Mutations in a minibinder against a PaaR repeat-containing protein

The target was a PaaR repeat-containing protein from Actinomycetes.

Target sequence: MPNAAREGDPVTGTDTHLVLVPGPGGPVPVPQPLPFAGTLVSGLSPDVLIDGRPAAVVGSGVVNSPGHLPVPPGTGFVNPPLNRGTVLSGSLTVLVNGAGLARLGDPVTTCCDVPGAPATITAGSPGVVAG

Starting binder sequence: VNLRVDDPDGKVRLQLKSPKSGKIVDAEIEWDADDPDNPVPLIKLTDKDGNTASFRQNDGKSTWALVSADSPSPDDYESIDDWIDA

Predicted complex (target, then binder):
Amino acid sequence: MPNAAREGDPVTGTDTHLVLVPGPGGPVPVPQPLPFAGTLVSGLSPDVLIDGRPAAVVGSGVVNSPGHLPVPPGTGFVNPPLNRGTVLSGSLTVLVNGAGLARLGDPVTTCCDVPGAPATITAGSPGVVAG
Amino acid sequence: VNLRVDDPDGKVRLQLKSPKSGKIVDAEIEWDADDPDNPVPLIKLTDKDGNTASFRQNDGKSTWALVSADSPSPDDYESIDDWIDA
């Protein structure tokens, strides 16, 4: 039974973006893995609180902070990063406003250029669990 | 309040906030297992003044039906939000 997630719980993962790197024939796109990190901040329950904080659900949003920057020698992105994530799936048995309750370990889609493993919620309530 | 719990695992403690009044109550959700072949989620509510109410989840729904409330009237509340706002 994973711990239930709320406003402010951390989400971490790795985004792979195509970054422009200078080369002999001009800039070339290079995939670079970049850390995605943020907290649950939007799309939260208005009426169900966990430890006094709005419950997070499928569809809850995360903002990547700090926003992605190209790692040297990269100078820019092929596609500007959106720097956002959305909880992809959650509980099938606890529904909050018709959406599954988000929990520790649940997947969060991100803004990557190259498909990979989703980000995950990395902490939740110590006292509330949901299956 | 729009909450549905189909399989509570022990006692689960939450708070519920009425969208109309903004009032917050403590909630404990557990199985009502008087019939072990047909257990039903039961939510026990306590407001900040110590008043209490119990609601039983309507089968397969996010709505809850009053089981009991502190005096004066257990039958006056058609929803969790009505009790919170009273």

However plausible, the structures and binding effects described here were computed, and none was measured.

1. The binder mutation L3A was predicted to destabilize the complex severely. In the starting design, Leu3 lay in the first strand, only just within reach of the target's Val48, Val94, Leu95 and Val96. With alanine there, the binder could no longer be placed on the target with confidence. Leucine may have sheltered this nonpolar patch or held its own strand in position, and a methyl group would be too short for either role. The starting design remained the parent, the design on which further mutations were made.

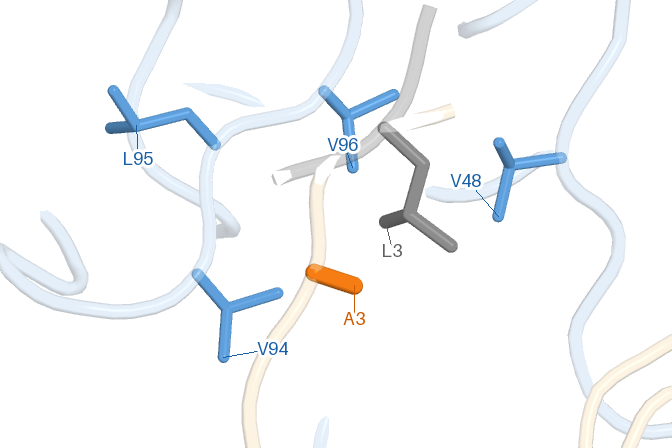
L3A beside target residues Val48, Val94, Leu95 and Val96, with the old side chain in gray, the new one in orange and the target's residues in blue. Each close-up shows one of several predicted models, with close polar atoms joined by dashes; the discussion ignores those that don't recur across predictions.

2. A33R, in a binder loop, was expected to reduce affinity greatly. Ala33 had no persistent contact with the target, yet the arginine variant had no reliable bound arrangement. The contacts did not explain this, although a long, charged side chain might have disturbed the binder's own fold. The mutation was discarded.

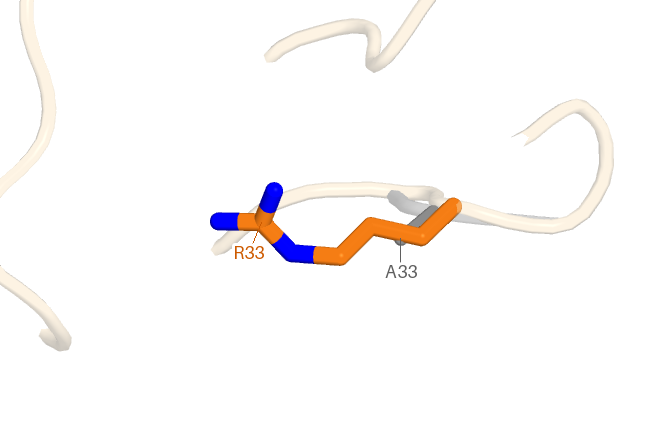
A33R in its binder loop, with no target residue near enough to be shown.

3. The loop mutation K11V was expected to enhance affinity. Lys11 had made no lasting contact, whereas valine lay against the target's Val94 and Val128 and formed a main-chain hydrogen bond with the backbone of its Val129. Elsewhere, binder Leu14 lost its packing against target Ile50. A compact, nonpolar side chain probably suited this valine-rich surface better than a flexible, charged one, allowing the backbones to come close enough to pair. The K11V variant became the parent.

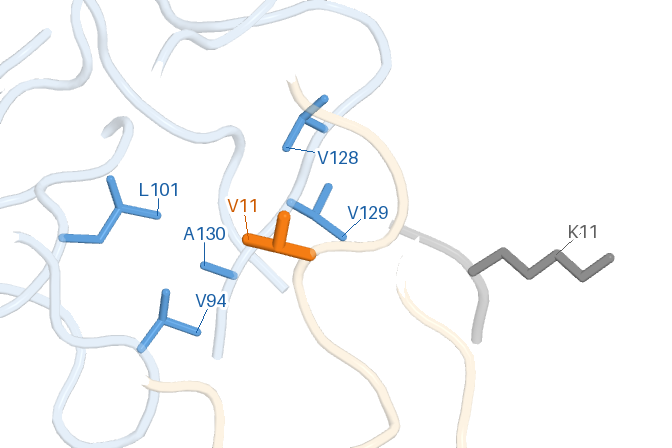
K11V with target residues Val94, Leu101, Val128, Val129 and Ala130.

4. With D75S, predicted affinity stayed about the same. Neither aspartate nor serine at this binder loop position engaged the target in a sustained way, so the negative charge appeared to matter little to recognition. The parent kept Asp75.

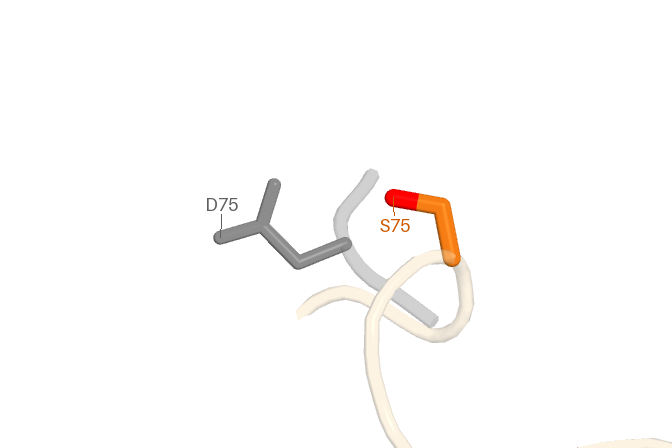
D75S, with no target residue within drawing distance.

5. D6A, in the loop after the binder's first strand, was predicted to leave the stability of the complex essentially unchanged. Alanine, like aspartate, rested against target Thr93 and shared a backbone hydrogen bond with it. A further backbone bond appeared between binder Gly10 and target Val129, without evident benefit. Position 6 seemed to act mainly through its main chain, which would explain why the carboxylate was dispensable. The mutation was not carried forward.

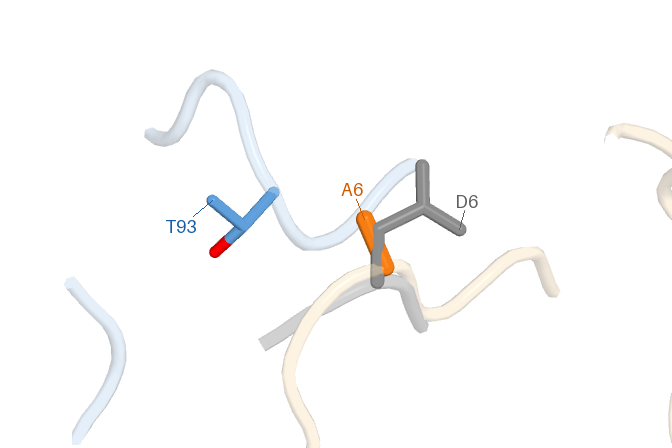
D6A next to target Thr93.

6. A large reduction in affinity was expected from N2W, near the binder's amino terminus. Asn2 had packed against target Asn97, paired with its backbone, and made a main-chain hydrogen bond to target Asp47. Tryptophan found no stable partner. The binder shifted on the target, and its Val11 lost both the packing against Val94 and the backbone bond to Val129. The bulky indole was probably a poor fit for this polar end of the site, with consequences that reached well along the interface. Asn2 was retained.

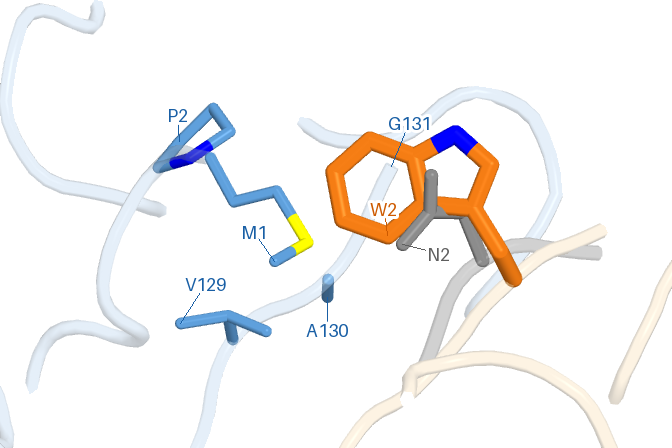
N2W with target residues Met1, Pro2, Val129, Ala130 and Gly131.

7. Q15W, in the binder's second strand, was predicted to destabilize the complex strongly. Gln15 had paired with the backbone of target Leu49, packed against that residue, and hydrogen-bonded to the backbone of Asp51 and Gly52. Tryptophan kept the backbone pairing and leaned on Asp51, but lost the side-chain hydrogen bonds. The binder also moved, giving up the bond from its Asn2 to target Asp47 and the packing of its Asp7 and Val11 against target Thr93 and Val94, respectively. The slender glutamine amide apparently satisfied backbone groups in this target loop in a way that a rigid ring could not. The parent was unchanged.

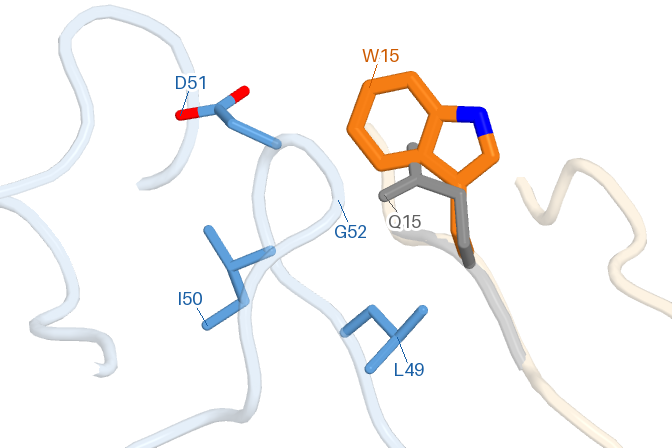
Q15W alongside target residues Leu49, Ile50, Asp51 and Gly52.

8. L14F, also in the second strand, was expected to reduce affinity. Leucine in this parent only grazed the target's Val48 and Leu49, and phenylalanine did no more, while the backbone of binder Asn2 lost its hydrogen bond to target Asp47. The ring thus added bulk without adding packing, and it may have altered how the binder sat. Leu14 stayed.

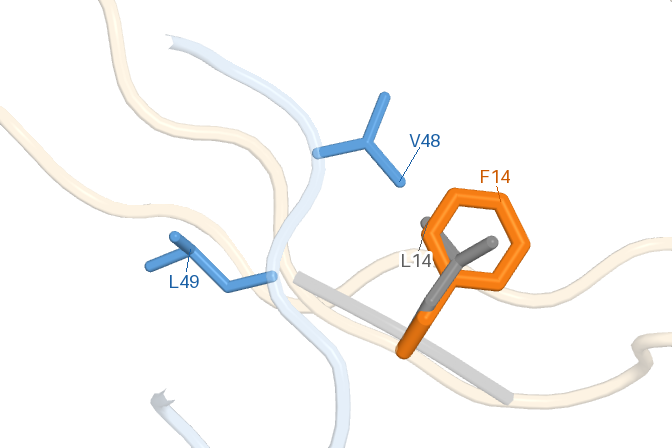
L14F near target residues Val48 and Leu49.

9. Further along the same strand, L16F was predicted to stabilize the complex. Both leucine and phenylalanine packed against target Val48. Binder Gly10 gained a backbone hydrogen bond with target Val129, while binder Asn2 lost its bond to Asp47 and binder Asp7 its contact with Thr93. The broader ring may have covered Val48 more fully, although this mixture of gains and losses did not point to a clear cause. L16F joined K11V in the parent.

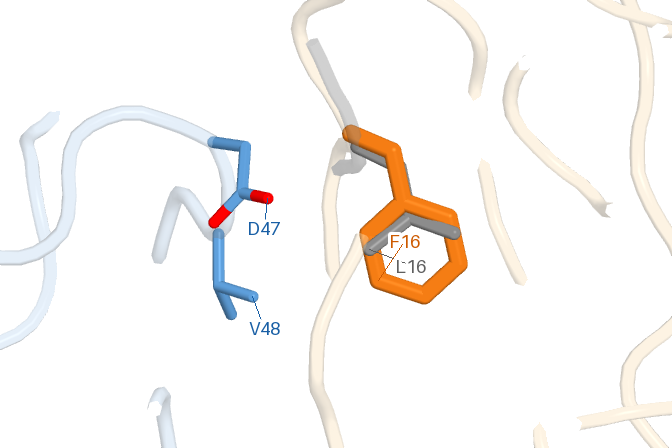
L16F with target residues Asp47 and Val48.

10. V11T was expected to reduce affinity relative to this new parent. Binder Val11 now lay against target Ala130 and still paired with the backbone of Val129. Threonine preserved the pairing and added a side-chain hydrogen bond to the Val129 backbone, but lost the contact with Ala130. Because threonine has nearly the shape of valine, with a hydroxyl in place of a methyl, the new bond probably failed to repay the lost packing and the cost of removing water from the hydroxyl. Valine had now fared better than both lysine and threonine, and it was kept.

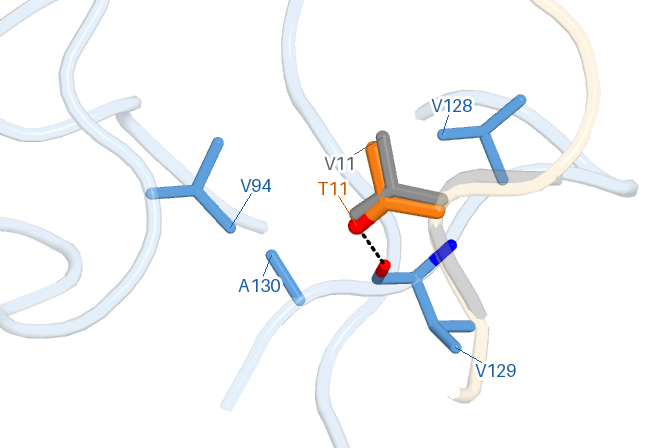
V11T among target residues Val94, Val128, Val129 and Ala130.

11. L14F, this time made in the presence of Phe16, was predicted to destabilize the complex greatly. In this parent, Leu14 packed against target Ile50, whereas phenylalanine gave up that contact and merely brushed Val48 and Leu49. The backbone bond between binder Gly10 and target Val129 also disappeared. New contacts of binder Asp7 with target Thr93 and of binder Asp9 with target Met1 did not compensate. The penalty may have exceeded that in trial 8 because leucine now had more packing to lose. The mutation was again set aside.

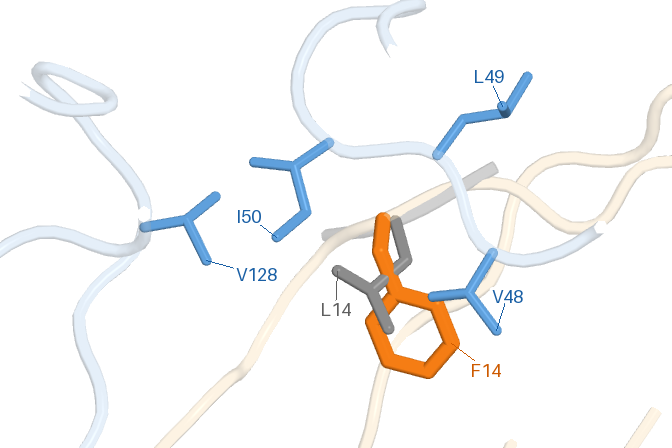
L14F with target residues Val48, Leu49, Ile50 and Val128.

12. For L14K, the expected reduction in affinity was large. Where leucine had lain against target Ile50, lysine left the binder with no confidently modelled position on the target. An ammonium group would be costly to bury among these aliphatic side chains. Together with the phenylalanine trials, this suggested that position 14 needed both the nonpolar character and the shape of leucine, which the parent retained.

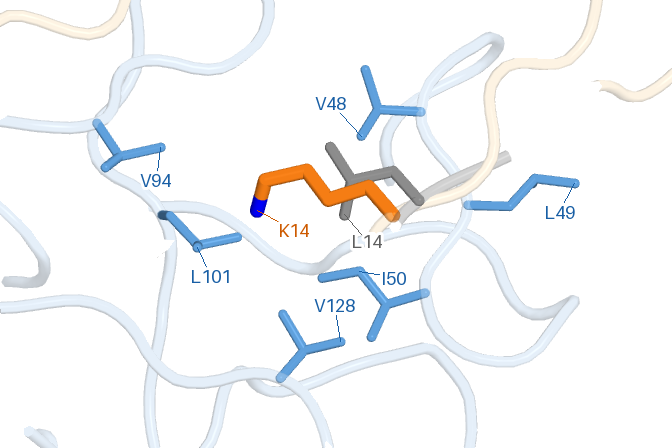
L14K with target residues Val48, Leu49, Ile50, Val94, Leu101 and Val128.

13. V12F, at the beginning of the binder's second strand, was expected to enhance affinity. Val12 had made no consistent contact, but phenylalanine reached the target's Val94, Val128 and Ala130. Binder Asp7 also settled against target Thr93 and formed hydrogen bonds to it and to the backbone of Gly131. In exchange, binder Asp6 and Val11 lost their packing against Thr93 and Ala130, respectively, and binder Gly10 lost its backbone bond with Val129. The ring probably covered a hydrophobic patch that valine was too short to reach, bridging separate segments of the target chain. V12F was added to the parent.

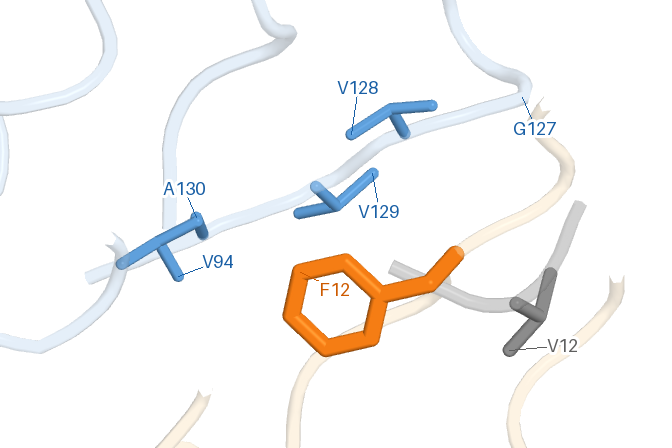
V12F with target residues Val94, Gly127, Val128, Val129 and Ala130.

14. V40I, in the binder's fourth strand, was predicted neither to stabilize nor to destabilize the complex appreciably. Neither side chain maintained contact with the target, and the binder presumably absorbed the extra carbon with little adjustment. Val40 was left in place.

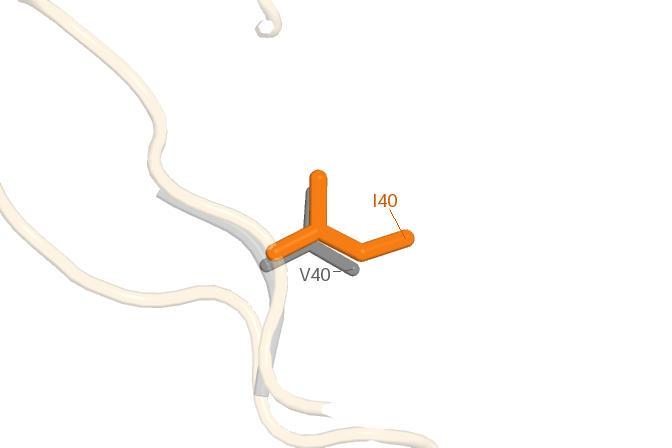
V40I in the binder's fourth strand, with no target residue close enough to appear.

15. Little change in affinity was expected from I24V, in the binder's third strand. Valine packed against target Leu49, as isoleucine had. The smaller branched side chain seemed sufficient for this contact but offered no advantage, so the parent kept Ile24.

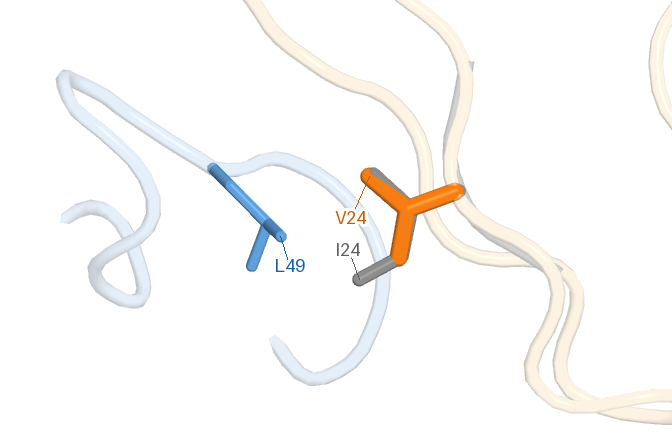
I24V beside target Leu49.

16. R13I, in the second strand, left the predicted stability of the complex much as it was. Arg13 had rested against target Gly127 and shared a backbone hydrogen bond with it. Isoleucine lost the packing but preserved the bond. As at position 6, the main chain appeared to matter more than the side chain or its charge. The mutation was not adopted.

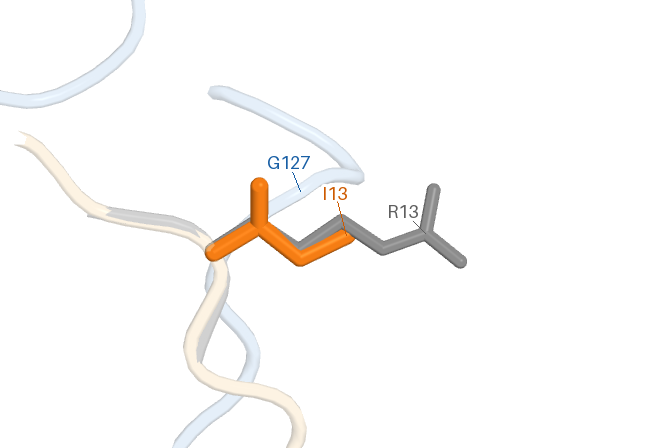
R13I next to target Gly127.

The best design was the one obtained in trial 13, which carried K11V, V12F and L16F. Together these mutations were expected to enhance affinity greatly over the starting design, and the interface was modelled with confidence.

Final binder sequence: VNLRVDDPDGVFRLQFKSPKSGKIVDAEIEWDADDPDNPVPLIKLTDKDGNTASFRQNDGKSTWALVSADSPSPDDYESIDDWIDA

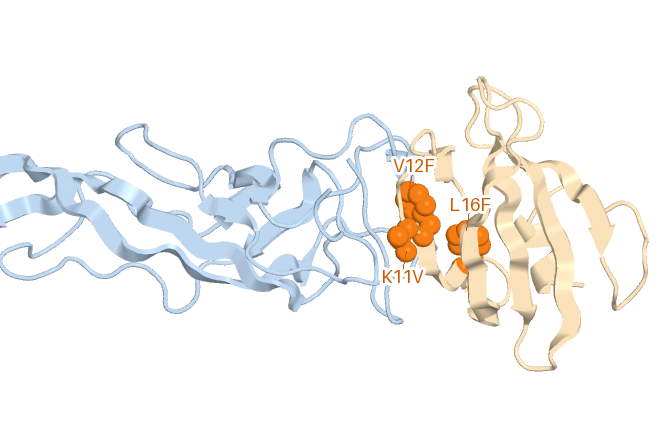
The whole final complex, with the target in pale blue, the binder in pale orange and the side chains introduced by K11V, V12F and L16F as orange spheres.

The predictions for this target favored a binder that paired with its exposed backbone and covered the neighboring aliphatic side chains. Binder positions 2, 4 and 6 made main-chain hydrogen bonds with the target's Asn97, Leu95 and Thr93, while positions 11, 13, 15 and 17 did so with its Val129, Gly127, Leu49 and Asp47. On this framework, the preferred nonpolar residues were a compact valine at 11, an aromatic ring at 12 to reach target Val94, Val128 and Ala130, leucine at 14 against target Ile50 and Val128, and another ring at 16 over target Val48. Leucine was also preferred to alanine at 3, and the amides of asparagine and glutamine to tryptophan at 2 and 15. Positions 6, 13, 24, 40 and 75 tolerated the substitutions tried.

The predictions disfavored charged or polar side chains at 11, a charge or a ring at 14, and a bulky indole where the binder met the target's polar loops. Arginine at 33 was also disfavored, for reasons that the interface did not reveal. Larger side chains appeared to help only where they met nonpolar target surface and left the main strand pairing intact.